Mutating a nanobody against a ribonuclease P protein

The target is the ribonuclease P protein component of a Clostridiales bacterium: MQQQYRIRKNGHFRFVYRRGKHASGKLIRLHYVKARRIQVGFSVSRQVGGAVTRNLVKRRLRESFRHLIPDVKGGHYVFTANPASALASYQELSNQMRALLSRVDALKGAP

The starting binder is a nanobody, numbered sequentially along its chain: DVQLVESGGGLVQPGGSLRLSCAASESIFSKKNMAWYRQGPGEQRELVAVIADEGSAEYADSVKGRFTISRDNAKNMVYLLMSNLRPEDTAVYYCNRGSSSPWGQGTQVTVSS

The predicted pose of the binder on its target:
């Protein structure tokens, strides 16, 4: 049995975009709606590059978020990659992701 | 300002294996995506595999399951392990950081039937 985090393409993405808090950085943008379960979607446009490049960016975003799951509140997350993300280091990408999560108040508890 | 030197090419029978190496001259290698490209006779240069600084990798559909890209950041090396080689894999293989870096001379891979 396989469980998948998946935001449905049409209505769910639109709902998160319309109703969610959002934050933007040079590399990525985040829309977040509070909810009980964690669900995440990643959007990488063709402007980022060819299929191999887009798949790399998506994989890197997924890996970055996976490491942050223990630290994030329940909710629906949509990350959108800007073209600059294709050239960023992993540390830059991960740092910006955490910063955006903080800006939309998606990080659990104070330290 | 980064110099990339490809090696490890050669003549191999179909079904054979080769490991290509890419040596970089500079330590900023460890913070960059690295890629292998190839250019067959009369073809445009195509992206074959890419590996990010943290180790995430992606491949062109034509080589998935047969090629493995890896990196050793301590030695400033990138590798391409090629298995189950086919005649259509015949090409000059280039290592590169992306479209803005100068190309090296590449290393020839020939898969002869």

The site comprises the target's helical residues V52, T53, N55, L56, R59, R60, A86, L87, Y90 and Q91, plus loop residues A88 and S89. All structures and binding effects here are computed predictions, not measurements. Each round mutates the best design so far, called the reference, and is compared with it.

Is S56→T in CDR2 expected to gain or lose affinity? It is predicted to gain. The serine lies against target R59 alone, whereas threonine also reaches target L56 and R60, and binder E58 adds packing against R59. The extra methyl group probably fills space while preserving the hydroxyl. T56 enters the reference.

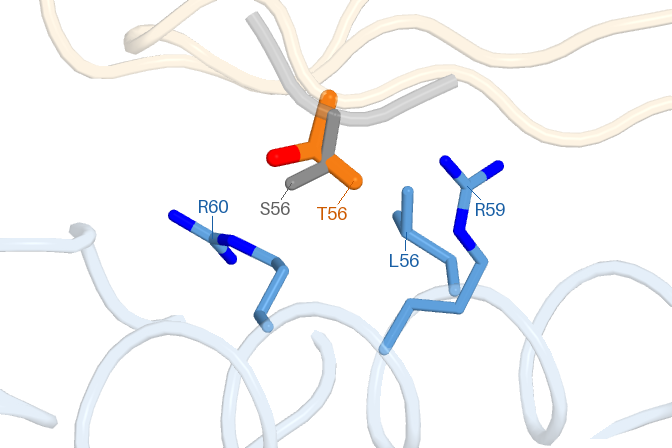
S56→T with target L56, R59 and R60; in close-ups, old side chains are gray, new ones orange and target residues blue. These views use one predicted model apiece and draw its polar contacts as dashes; the description keeps to bonds found in a majority of the models.

Is N33→G/E58→T favourable or unfavourable for binding? It is predicted to be strongly unfavourable, with no reliable placement on the target. In the reference, N33 in CDR1 hydrogen-bonds to the backbone of target A86, while E58 in CDR2 rests on target N55 and L56 and forms a salt bridge with R59. Glycine has no side chain and threonine no charge, so either loss could matter.

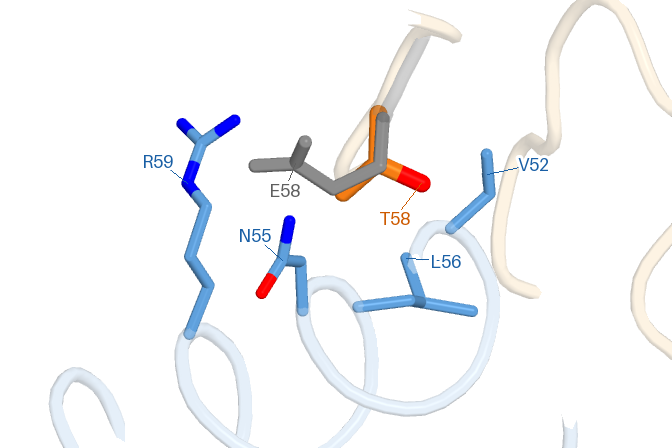
E58→T, overlaid on the reference pose, with target V52, N55, L56 and R59.

Does K31→G in CDR1 compromise recognition of the target? Yes, predicted recognition suffers. The lysine only grazes target S89, and glycine makes no lasting contact. So faint a contact explains little; glycine may loosen the loop.

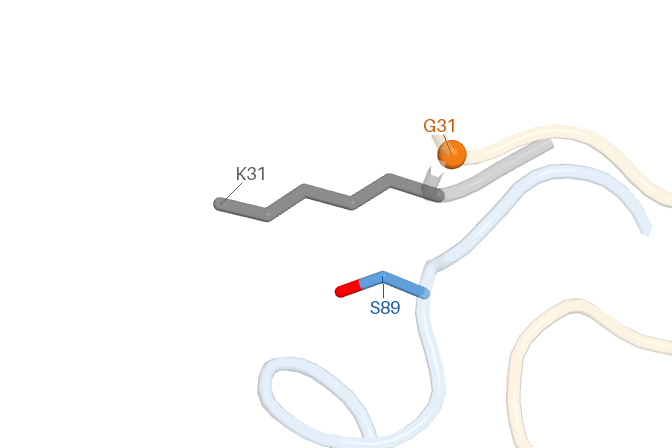
K31→G with target S89.

Does D53→E/E54→K in CDR2 leave affinity intact? No, predicted affinity drops sharply, and the binding mode becomes uncertain. Both original acids form salt bridges with target R60. D53 also touches target S89 and hydrogen-bonds to the Y90 backbone, while E54 lies against Y90. Lengthening one acid and reversing the other's charge plausibly disrupts this arrangement.

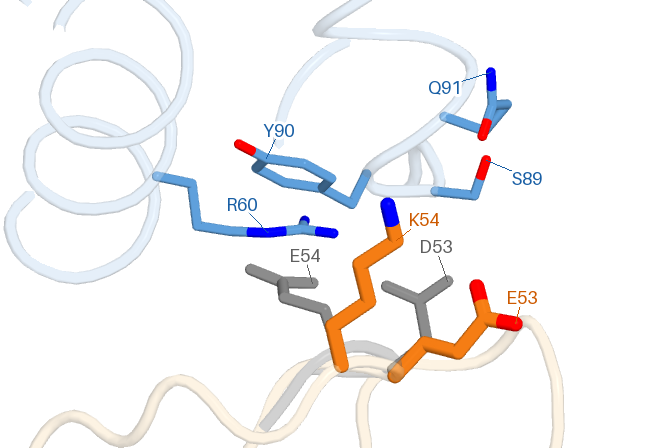
D53→E/E54→K, overlaid on the reference pose, with target R60, S89, Y90 and Q91.

Is E58→Y predicted to raise or lower affinity? It is predicted to lower it greatly, and no convincing complex emerges. A bulky, neutral ring cannot replace the glutamate's salt bridge to target R59, and may fit poorly beside target N55 and L56.

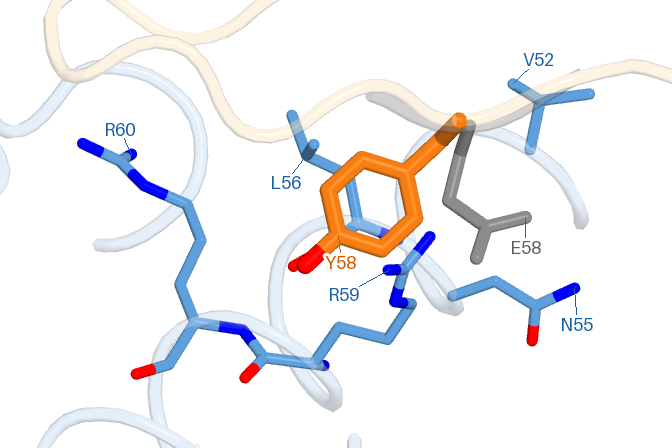
E58→Y, overlaid on the reference pose, with target V52, N55, L56, R59 and R60.

Is D53→M favourable for binding? It looks strongly unfavourable in the prediction, leaving the nanobody without a dependable position. Methionine offers neither the charge that pairs with target R60 nor an oxygen to bond with the Y90 backbone, which suggests that this spot needs polar chemistry.

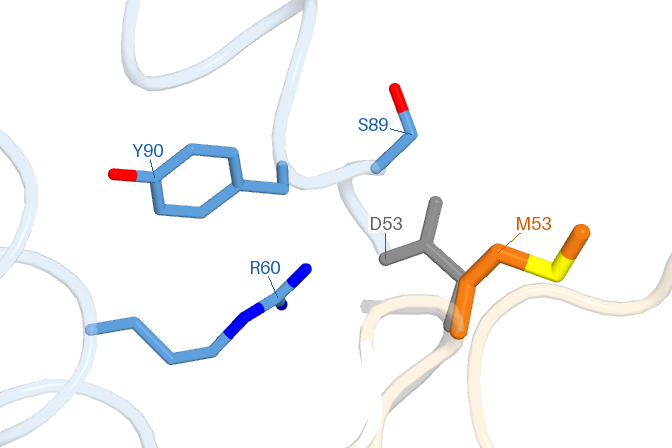
D53→M, overlaid on the reference pose, with target R60, S89 and Y90.

Does T56→N/A57→S in CDR2 compromise recognition? Yes, severely in the prediction, which settles on no clear pose. Asparagine lacks the methyl group that threonine offers to the patch formed by target L56, R59 and R60. Binder A57 bonds to R59 through its backbone, which serine could also do. The two effects cannot be separated.

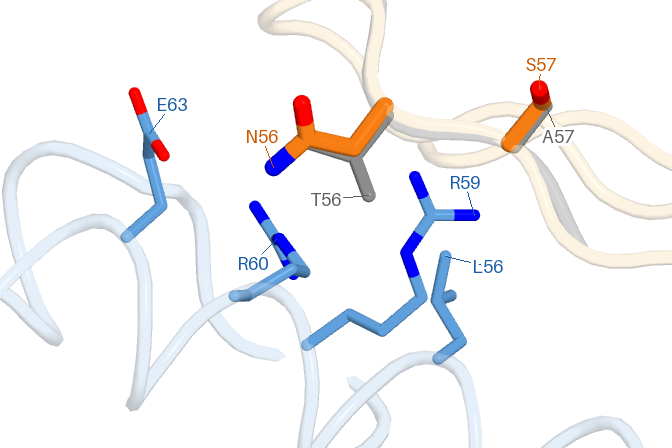
T56→N/A57→S, overlaid on the reference pose, with target L56, R59, R60 and E63.

Does A52→V in the binder's CDR2 preserve affinity? No, computed affinity falls steeply, and the docking is unreliable. The alanine nestles against target L56 and R60, apparently with too little room for two more methyl groups.

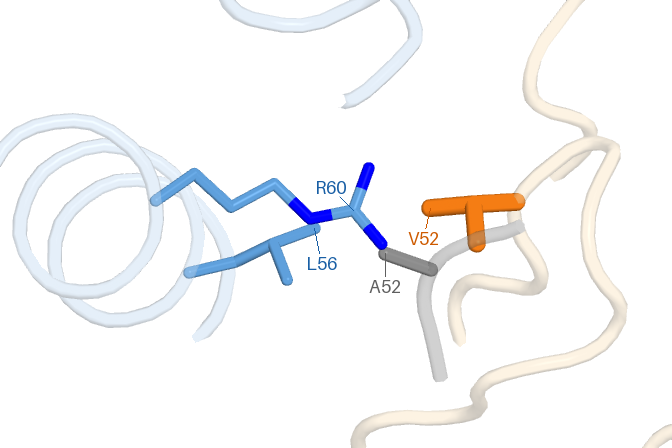
Binder A52→V with target L56 and R60.

Is A57→K/S100→G expected to gain or lose affinity? It is expected to gain. Binder position 57 keeps its backbone hydrogen bond to target R59, and position 100 in CDR3 has no steady contact before or after. The contacts do not explain the improvement or show which mutation supplies it. Both join the reference.

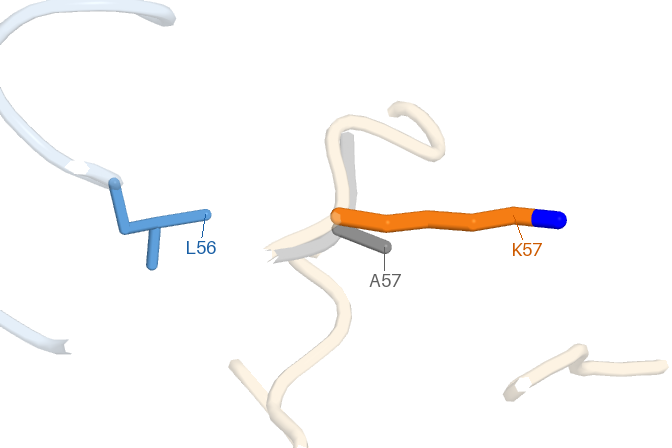
A57→K with target L56.

Is K57→G favourable or unfavourable? It is predicted to be unfavourable. The backbone bond to target R59 survives, so the cost may come from added flexibility in CDR2. K57 stays.

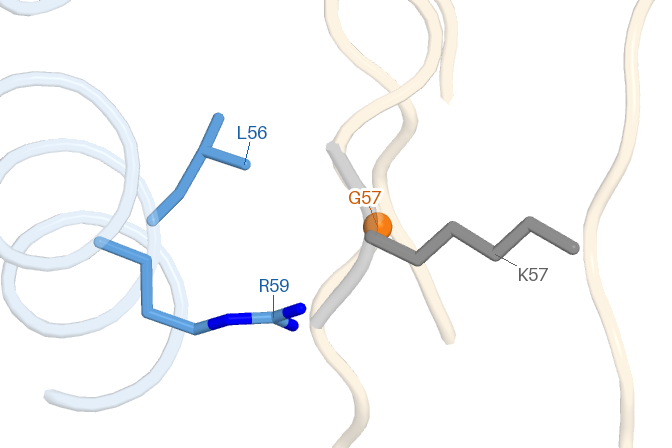
K57→G with target L56 and R59.

Does T56→S/E58→D compromise recognition? Yes, modelled recognition is badly compromised, with no trustworthy pose. Serine gives up the methyl group gained earlier beside target L56 and R60. Aspartate keeps the charge but may be too short to bridge to target R59. The starting design docks with serine, which casts suspicion on the aspartate without isolating it.

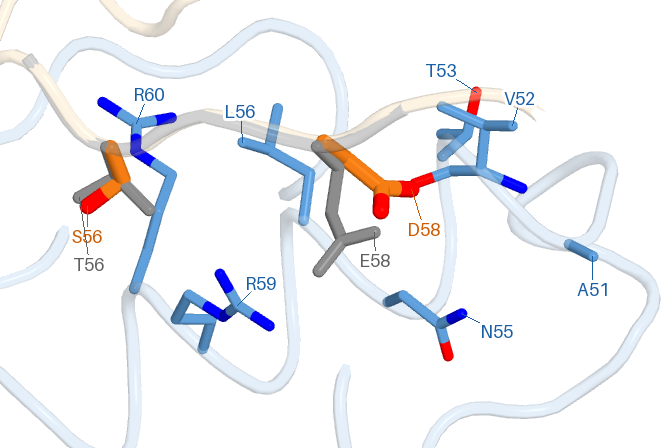
T56→S/E58→D, overlaid on the reference pose, with target residues including N55, L56, R59 and R60.

Does D53→W leave affinity intact? No, a large drop is predicted, and the complex is poorly defined. Like methionine, tryptophan removes the acid facing target R60, and its large ring may also crowd target S89 and Y90.

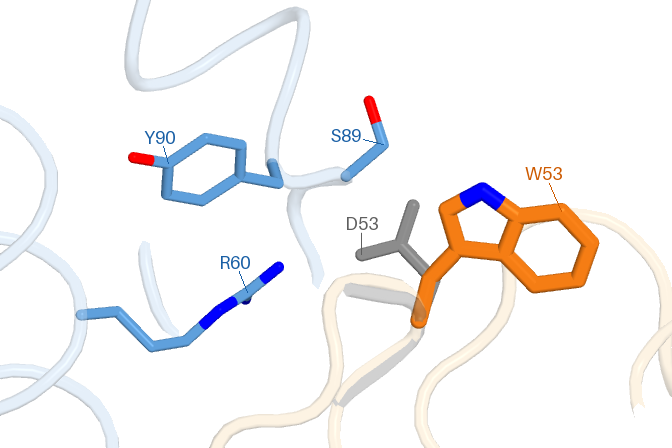
D53→W, overlaid on the reference pose, with target R60, S89 and Y90.

Is N33→I/E54→I expected to strengthen or weaken binding? It is expected to weaken it greatly, with no credible docking. These nonpolar side chains can make neither the hydrogen bond from N33 to target A86 nor the salt bridge from E54 to target R60. This round cannot divide the blame.

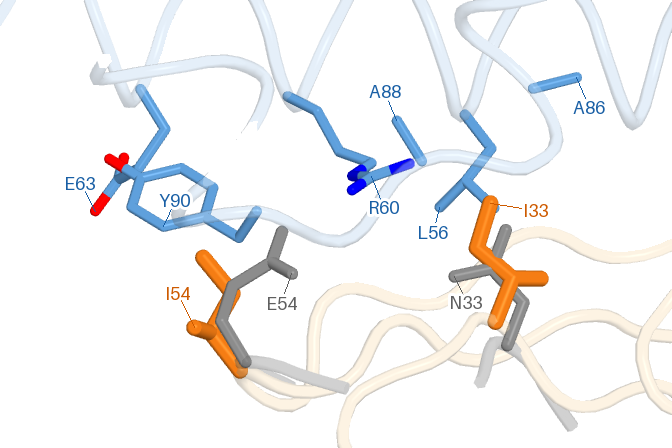
N33→I/E54→I with target residues including L56, R60, A86 and Y90.

Is V50→M/Y59→W in CDR2 favourable for binding? It is computed to be strongly unfavourable, and the placement is in doubt. Binder V50 sits against target L56, while binder Y59 just brushes target V52. Both replacements are larger, so crowding at either is plausible.

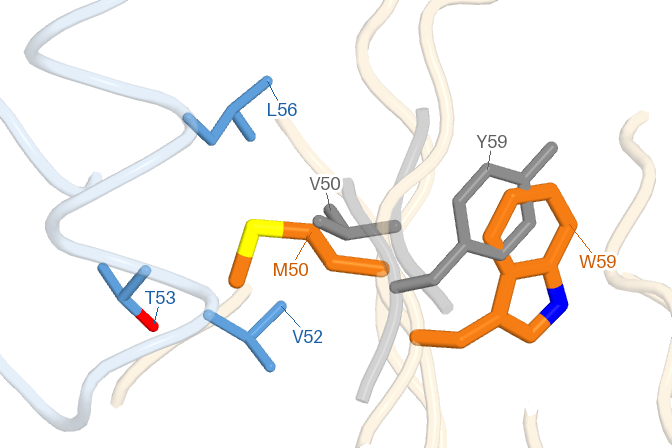
V50→M/Y59→W with target V52, T53 and L56.

Does E54→R compromise recognition? Yes, predicted recognition deteriorates sharply, without a well-defined complex. A positive side chain now takes the place of an acid paired with target R60. This single mutation supports the inference that position 54 needs its negative charge, as the earlier lysine and isoleucine variants suggest.

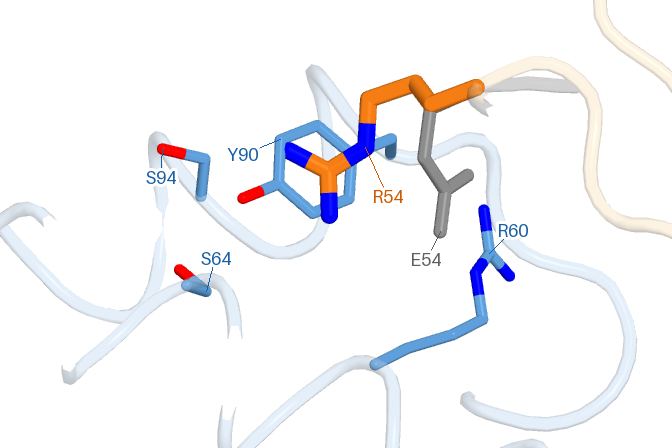
E54→R, overlaid on the reference pose, with target R60, S64, Y90 and S94.

Does N33→V leave affinity intact? Predicted affinity actually increases. The hydrogen bond to target A86 gives way to light contacts with target L56, R60, A86, L87 and A88. That bond is evidently dispensable, and a compact nonpolar group may suit these largely hydrophobic neighbours. The earlier glycine and isoleucine each came with the loss of an acid, so neither is judged alone. V33 is carried forward.

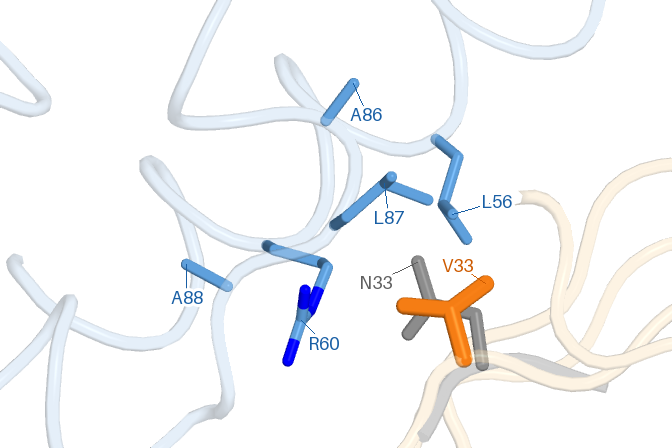
N33→V with target L56, R60, A86, L87 and A88.

Is Y59→L/G98→L expected to gain or lose affinity? It is predicted to gain. Binder position 59 still only skims target V52. In CDR3, G98 scarcely reaches target L87, whereas leucine packs against both A86 and L87. Binder V33 also settles onto target L56, and binder V50 onto target V52. Broader hydrophobic contact is a plausible cause, though neither mutation is tested alone. Both are kept.

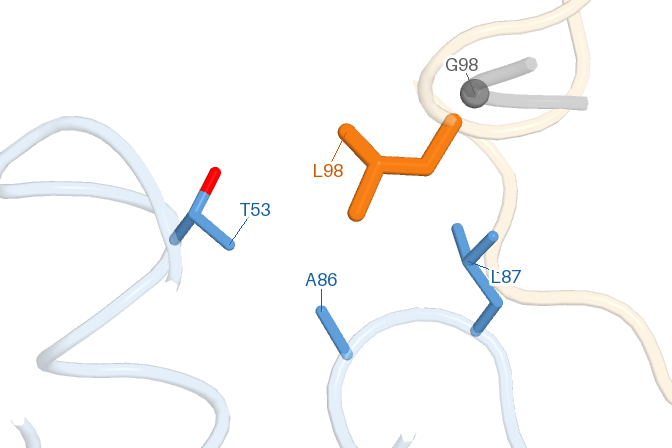
G98→L with target T53, A86 and L87.

The best design carries N33→V/S56→T/A57→K/Y59→L/G98→L/S100→G and is predicted to bind far better than the start, with a confidently modelled interface: DVQLVESGGGLVQPGGSLRLSCAASESIFSKKVMAWYRQGPGEQRELVAVIADEGTKELADSVKGRFTISRDNAKNMVYLLMSNLRPEDTAVYYCNRLSGSPWGQGTQVTVSS

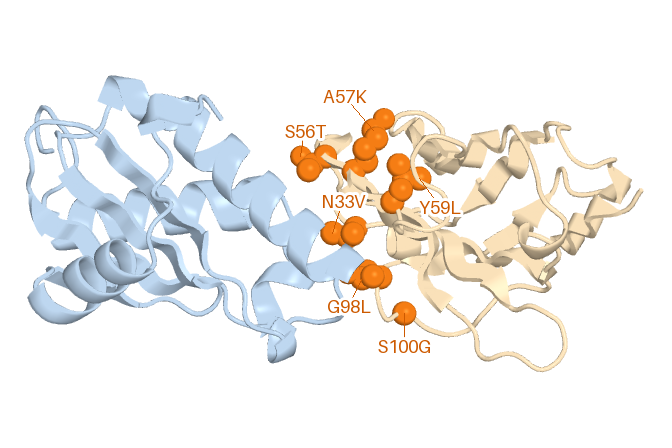
The final complex, with the target pale blue, the binder pale orange and side chains that differ from the start as orange spheres.

For this target, the predictions favour three acids in the binder's CDR2: D53 and E54 facing target R60, and E58 facing target R59. Beside them, they favour a small alanine at binder position 52 and a threonine at 56. Modest hydrophobic side chains complete the interface, with binder V33, framework L47 and V50 covering target V52 and L56, and binder L98 meeting target A86 and L87.

The predictions argue against neutralising or reversing the acids, adding bulk at binder position 52, or placing glycine at 31 or 57. Changing an acid's length or enlarging binder positions 50 and 59 also looks risky, although that evidence comes only from paired mutations.